The target is ATP synthase subunit delta from Gammaproteobacteria.

Target sequence: MTDFVSIARPYAEAAFHCALDKNDLSAWSLLLKQAVRVIKEKSMQTLLKNPCIDKKMAYECLLELCKPVIFPFGKNFLKLMAVNQRLLVLPTVEDLFKQYKAREAKEVSAYAFSTVPLTKLEEQTLEKKLSARLQRHIKLTHRIDKSLLGGLIVRVGDLVIDGSVRGKLERLHAILVN

Starting minibinder: MSRRRRRRREELEQLLAFFRALLKKLREELRAAAEAGDEESAAIAEATIDIVERIYERVKRRLRQ

Here is the predicted structure of the unmutated complex.
């Protein structure tokens, strides 16, 4: 059946949402990569497909080999897949997880317009706060625009943040953190 | 040798073949990670190789019994 994607999707979505909630995308990526390394071997697939073989032994082997990258939610995830007899779907789960991760990490251009030059520290601080708030890699480009009212405007795609002259960074920070 | 014992022996030999194939790939990955300066991947590959080698020897001893 060519429908491994339909089976894998709920598992990949669950892992990805958990990874976002716990801010541990990297840990999940390492776990899935390691588990897939084991499952993709032809001889392991042969063992898992054989109805006469004790699937518990294969699952325990998988857990042992994943020890360098294991964590509690990751262990529970692998156990869930093993109990549901879905270990062979893990490569498709990892492929979907990678797609979701790449979509989340998409780079976004931001433009900061001000009446006076921003210092490099101010630019770096703004970039970091925007990246943290929007959960995107922000590429900040600064422009001088003497016609501006208020002194600083930040544009990120359709988002516009208009700051006053006094307390510009502090006010922008408050808007982004809130 | 009984049918059950022969099948179990075949299962253990398949597991050894799996470990040999996995070790070959892990050693290639360790070399590539070291050349790329990827310390995290290298450490994971190294730790995994250690685990595979220990399990491999344990299974080999069981086949001799």
């Amino acid at each position: 059946m060519t429908d491994f994607v339909s089976i894998a999707r709920p598992y990949a979505e669950a892992a990805f949402h958990c990874a976002l909630d716990k801010n541990d995308l990297s840990a999940w990526s390492l776990l899935l990569k390691q588990a897939v390394r084991v499952i993709k071997e032809k001889s392991m697939q042969t063992l898992l497909k054989n109805p006469c073989i004790d699937k518990k032994m294969a699952y325990e082997c998988l857990l042992e080999l994943c020890k360098p990258v294991i964590f509690p939610f990751g262990k529970n995830f692998l156990k869930l897949m093993a109990v549901n007899q879905r270990l062979l779907v893990l490569p498709t789960v990892e492929d979907l997880f990678k797609q979701y991760k790449a979509r989340e990490a998409k780079e976004v251009s931001a433009y900061a317009f001000s009446t006076v030059p921003l210092t490099k520290l101010e630019e770096q601080t703004l970039e970091k706060k925007l990246s943290a708030r929007l959960q995107r890699h922000i590429k900040l480009t600064h422009r001088i625009d003497k016609s501006l009212l208020g002194g600083l405007i930040v544009r990120v795609g359709d988002l516009v943040i208009d700051g006053s002259v006094r307390g510009k960074l502090e006010r922008l920070h408050a808007i982004l953190v809130n | 040798m009984s049918r059950r014992r022969r099948r179990r022996r075949e299962e253990l030999e398949q597991l050894l073949a799996f470990f040999r194939a996995l070790l070959k790939k892990l050693r290639e990955e360790l070399r590539a990670a070291a050349e790329a300066g990827d310390e995290e991947s290298a450490a994971i590959a190294e730790a995994t190789i250690d685990i595979v080698e220990r399990i491999y020897e344990r299974v080999k001893r069981r086949l001799r019994q």

All structures and binding effects described here are computer predictions, not measurements.

## Trial 1: E11I

Q: Glu11, on the binder's first helix, rests against the target's Ile53. What does E11I do?

A: Computed binding goes up. Ile11 meets the same Ile53, and a hydrocarbon side chain probably suits that greasy neighbor better than a charged one. This variant becomes the parent, the best design so far, on which further mutations are made.

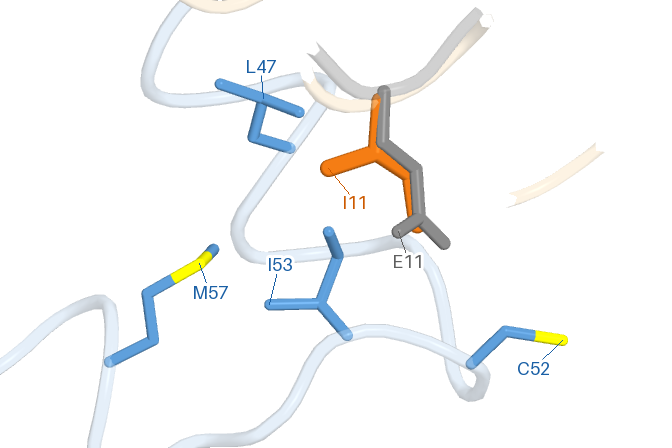
E11I beside target Leu47, Ile53 and Met57, with the old side chain in gray, the new one in orange and target residues in blue. Here and below, any dashes link polar atoms that lie close in one sampled model; the description keeps to bonds found in a majority of the models.

## Trial 2: V52A

Q: Val52, on the binder's second helix, only grazes target Leu65. How does the smaller side chain of V52A fare?

A: It scores above the parent and is carried forward. Ala52 has just as little contact with Leu65, so the interface offers no clear explanation.

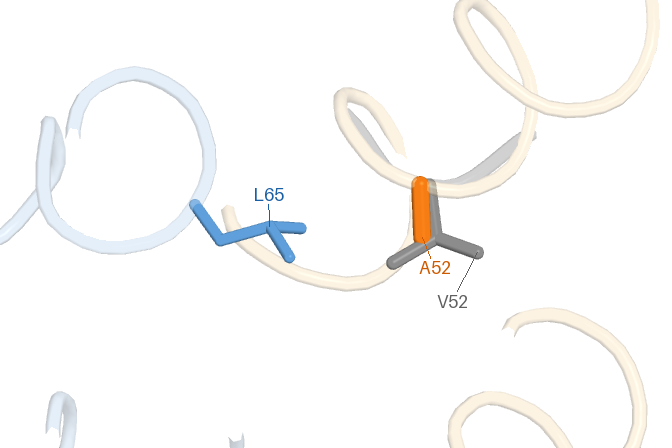
V52A next to target Leu65.

## Trial 3: F18W

Q: Binder Phe18, on the first helix, sits among target Val38, Glu41, Met44 and Leu65. What happens when F18W enlarges the ring?

A: The calculation strongly disfavors it, and the parent stays. Trp18 keeps those partners and adds target Ser43 and Cys61. Elsewhere, binder Ile55 and Arg58 reach target Glu64, while binder Lys25 stops packing against Glu41. Despite the added contacts, the larger ring may fit this site poorly.

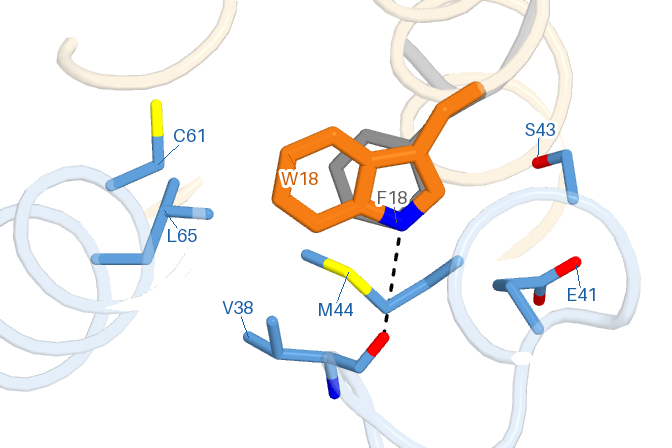
F18W among target Val38, Glu41, Ser43, Met44, Cys61 and Leu65.

## Trial 4: F18S

Q: What if F18S puts a small polar residue against that same, largely hydrophobic patch?

A: Computed binding falls steeply, so Phe18 remains. The binder shifts position, leaving Ser18 against target Gly150 and separating binder Ile44 from target Val69. Serine is probably too small and polar to anchor the helix in its original place.

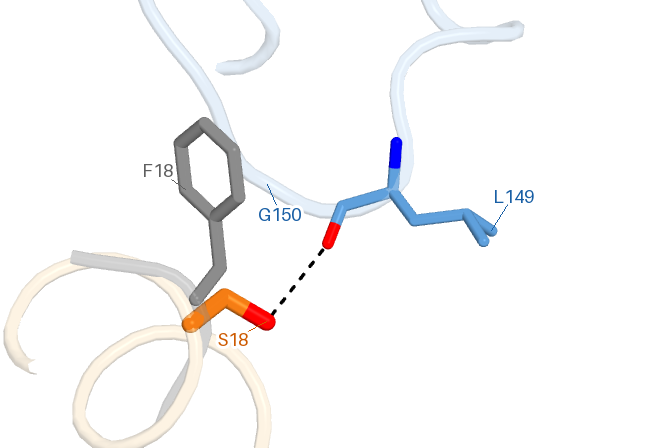
F18S near target Leu149 and Gly150, with the old binder laid onto the new pose.

## Trial 5: E40L

Q: Glu40, on the binder's second helix, brushes target Leu30. What comes of making it hydrophobic with E40L?

A: The mutation is predicted to be harmless but brings no real gain, and is not kept. Leu40 still hardly reaches Leu30, perhaps too little for its chemistry to matter. Elsewhere, binder Ile55 picks up target Glu64.

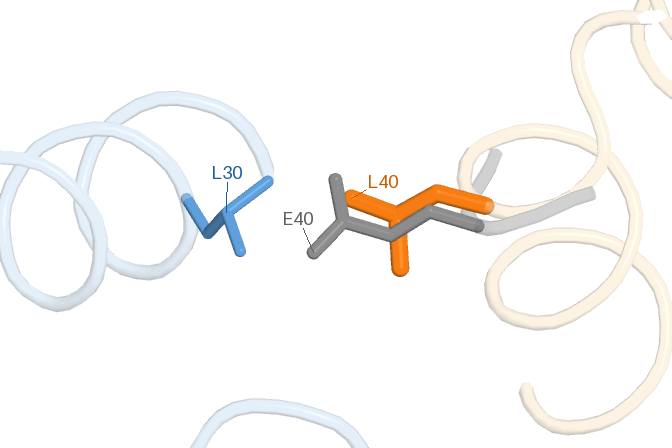
E40L beside target Leu30.

## Trial 6: L26E

Q: Binder Leu26, on the first helix, lies against target Arg37. How does L26E, which offers the arginine an opposite charge, compare?

A: It scores far below the parent and is dropped. Glu26 does form a salt bridge with Arg37, but binder Leu22 loses its contact with that arginine. The ion pair may not repay the lost packing and the cost of stripping water from a carboxylate.

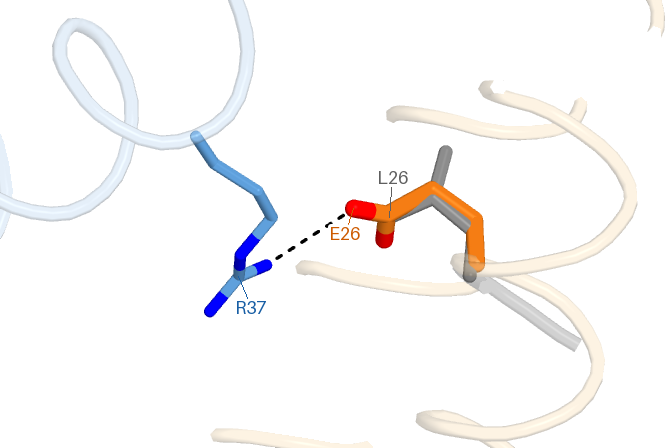
L26E beside target Arg37.

## Trial 7: L15K/E40W/A52I

Q: Binder Leu15 presses against target Leu47 and Met57, while binder Glu40 and Ala52 skim target Leu30 and Leu65, respectively. What does L15K/E40W/A52I do?

A: The set is predicted to be very harmful and is discarded. The model cannot place this binder reliably, so there are no new contacts to read. A lysine charge between hydrophobic residues is a plausible cause, but the added bulk at the other two positions could also contribute.

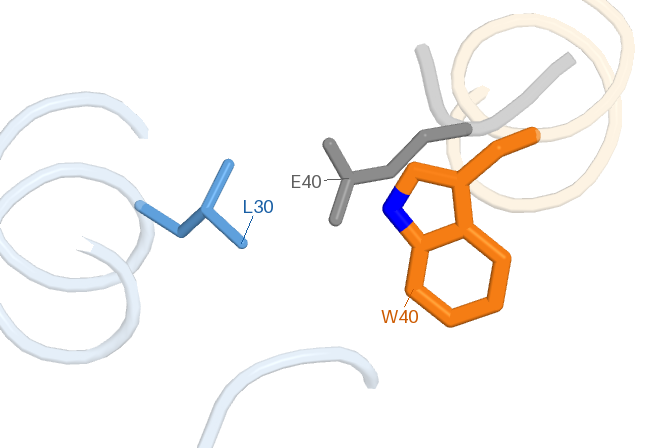
E40W near target Leu30, with the variant laid onto the parent's pose.

## Trial 8: E29D

Q: Binder Glu29, on the first helix, forms a salt bridge with target Arg37. Does shortening it with E29D matter?

A: Computed binding is essentially unchanged, and the parent stands. Asp29 keeps the bridge, and binder Glu40 settles against target Leu30. The long, flexible arginine can apparently reach either acid.

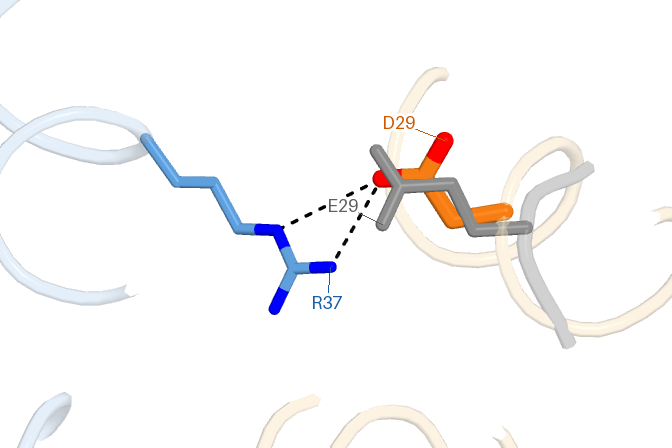
E29D next to target Arg37.

## Trial 9: T48F

Q: Thr48, on the binder's second helix, hydrogen bonds to target Gln34. How does an aromatic ring fare here in T48F?

A: It is heavily disfavored by the calculation, so Thr48 stays. No dependable binding arrangement emerges. Phenylalanine lacks the hydroxyl and needs much more room, so a lost hydrogen bond, crowding or both could be responsible.

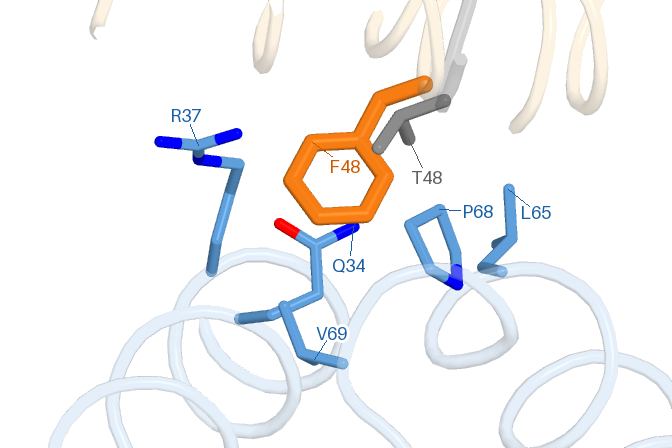
T48F with target Gln34, Arg37, Leu65, Pro68 and Val69.

## Trial 10: L26D

Q: Binder Leu26 still leans on target Arg37. What does a shorter acid, L26D, do there?

A: Computed binding drops sharply, and leucine is retained. As with glutamate, a salt bridge to Arg37 appears while binder Leu22 loses its hold on that residue. Both acids seem to disturb the packing around the arginine.

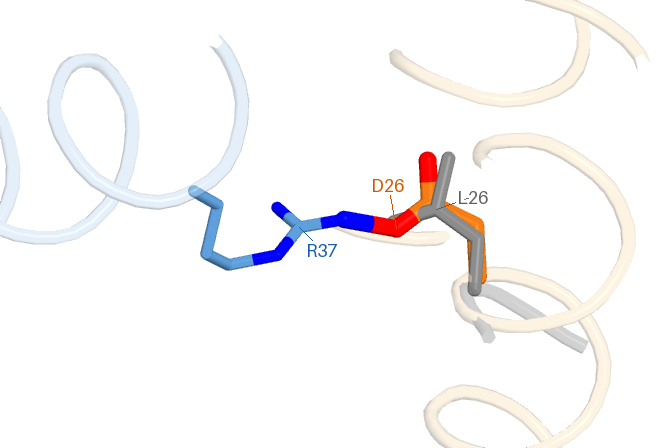
L26D beside target Arg37.

## Trial 11: F18M/E40Q/I55L

Q: Binder Phe18 contacts target Val38, Glu41, Met44 and Leu65, whereas binder Glu40 and Ile55 only just reach target Leu30 and Glu64, respectively. What is the effect of F18M/E40Q/I55L?

A: The combination is predicted to be helpful and becomes the parent. Met18 keeps Glu41, Met44 and Leu65, Gln40 packs against Leu30, and Leu55 lies against Glu64 and Leu65. Along the binder's first helix, Ile11 gains target Leu47, Leu12 gains target Met57, and Gln14 hydrogen bonds to target Ser43. Flexible, hydrophobic methionine may let that helix settle better, though no single mutation can be credited.

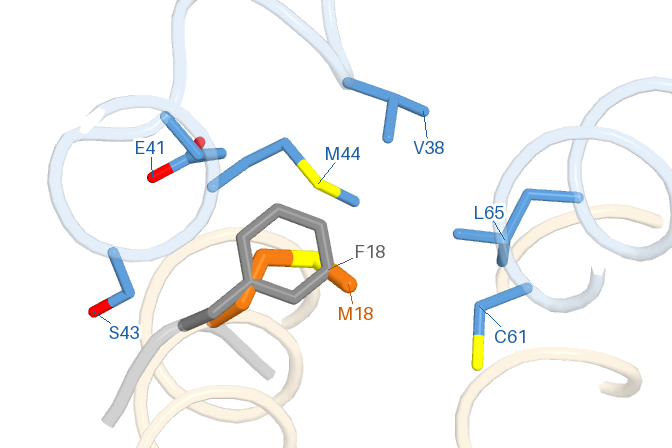
F18M among target Val38, Glu41, Ser43, Met44, Cys61 and Leu65.

## Trial 12: A21K/L26Q/E29W

Q: Binder Ala21 grazes target Glu41, while binder Leu26 and Glu29 hold target Arg37 by packing and a salt bridge, respectively. How does A21K/L26Q/E29W compare?

A: It scores below the parent and is set aside. Lys21 scarcely meets Glu41, and Trp29 lies against Arg37 without a salt bridge. Gln26 only brushes the arginine, binder Leu22 loses it, and binder Phe19 loses target Leu65. A looser grip around Arg37 may explain the decline.

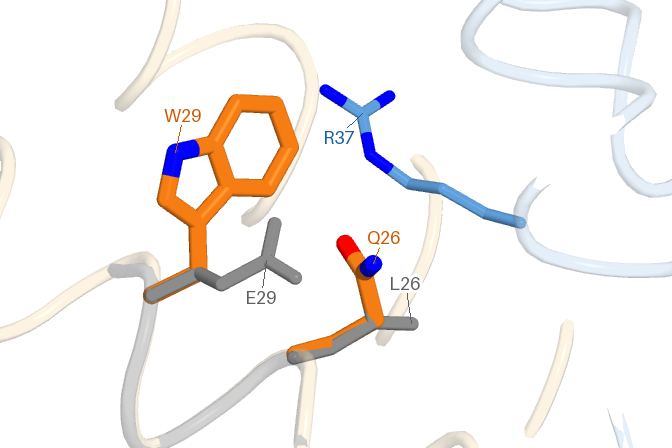
E29W and L26Q around target Arg37.

## Trial 13: A17Y/I44L/I51Y

Q: Binder Ala17 skims target Ser43. On the second helix, Ile44 contacts target Leu30 and Val69, and Ile51 contacts target Glu64, Leu65 and Pro68. What follows from A17Y/I44L/I51Y?

A: Computed binding goes down, leaving the parent in place. Tyr17 remains at the fringe of Ser43, Leu44 trades Leu30 for Pro68, and Tyr51 trades Glu64 and Leu65 for target Lys67. Binder Lys25 and Leu26 also lose their packing with target Glu41 and Arg37. The isoleucines may fit this surface better, but the three effects cannot be separated.

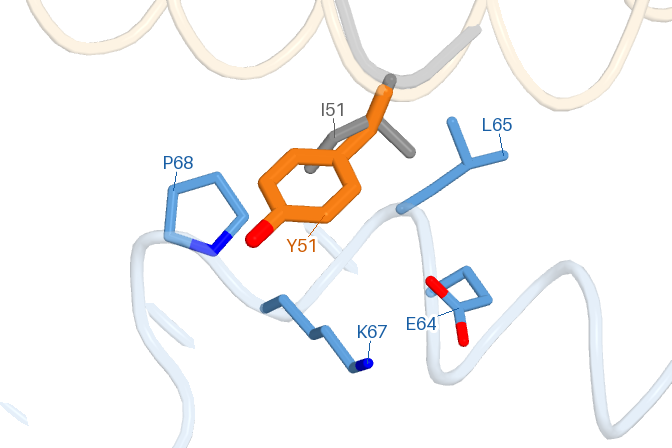
I51Y with target Glu64, Leu65, Lys67 and Pro68.

## Trial 14: L26Q

Q: With binder Leu26 resting on target Arg37, what does L26Q do alone?

A: It scores about level with the parent and is not adopted. Gln26 maintains the packing with Arg37, and binder Met18 gains target Val38. This suggests that charge, more than polarity, was the trouble with the acids, although they were tried on an earlier parent. It also points to A21K, E29W or the combination as the problem in trial 12.

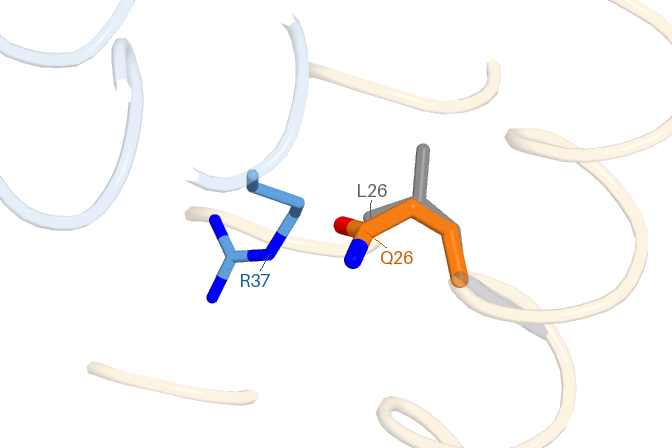
L26Q beside target Arg37.

## Trial 15: I11M/Q14E/A47E

Q: Binder Ile11 touches target Leu47, Ile53 and Met57. Binder Gln14 hydrogen bonds to target Ser43 and packs against it, Thr46 and Leu47, while binder Ala47 sits on target Pro68. How does I11M/Q14E/A47E fare?

A: The set is predicted to be harmless, with no clear gain, and the parent is kept. Met11 and Glu47 retain their predecessors' partners, and Glu14 keeps the hydrogen bond but no longer packs against Ser43. Binder Met18 swaps target Leu65 for Val38, and binder Leu55 gains target Cys61. Largely preserved contacts may explain the tie, though opposing effects could also cancel.

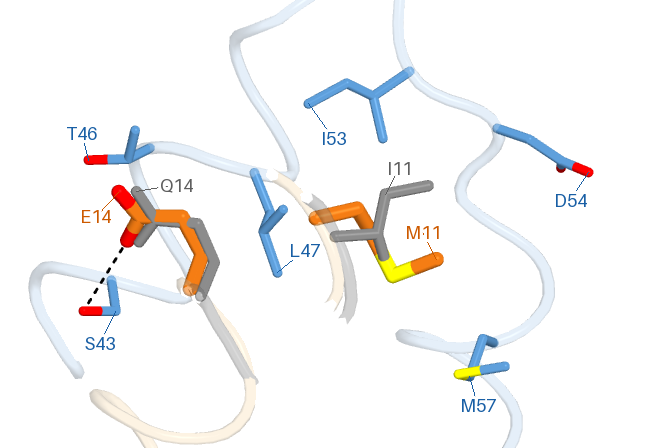
I11M and Q14E with target Ser43, Thr46, Leu47, Ile53 and Met57.

## What the predictions favor

The best design carries E11I/F18M/E40Q/V52A/I55L, from trials 1, 2 and 11. Its computed binding is far above that of the starting design, and its interface is modelled with confidence.

Final sequence: MSRRRRRRREILEQLLAMFRALLKKLREELRAAAEAGDEQSAAIAEATIDIAERLYERVKRRLRQ

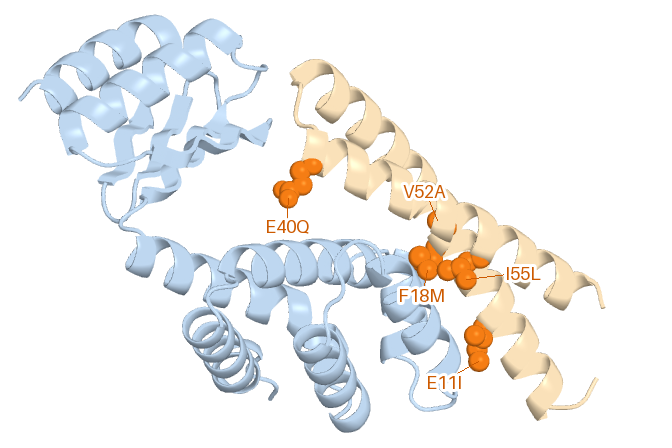
The final complex, with the target in pale blue, the binder in pale orange and side chains that differ from the start as orange spheres.

On the binder's first helix, the predictions favor a hydrophobic face at positions 11, 12, 15, 18, 19 and 22, covering target Met44, Leu47, Ile53, Met57, Cys61 and Leu65. Isoleucine is preferred to glutamate at 11. Position 18 accepts phenylalanine or, in the combination tried, methionine, while tryptophan and serine are strongly disfavored. Beside this face, binder Gln14 hydrogen bonds to target Ser43, and binder Lys25 pairs with target Glu41.

Around target Arg37, the favored arrangement is uncharged packing from binder Leu22 and a leucine or glutamine at 26, with either acid at 29 supplying the salt bridge. On the second helix, Ile44, Ala47, Ile51 and Leu55 cover target Leu30, Glu64, Leu65, Pro68 and Val69, and Thr48 hydrogen bonds to target Gln34. Alanine is preferred to valine at binder position 52.

The predictions argue against an acid at 26, a bulky ring at 48, an oversized or small polar residue at 18 and, less certainly, a charge at 15. An extra contact or salt bridge does not by itself raise computed binding, particularly when neighboring packing is lost.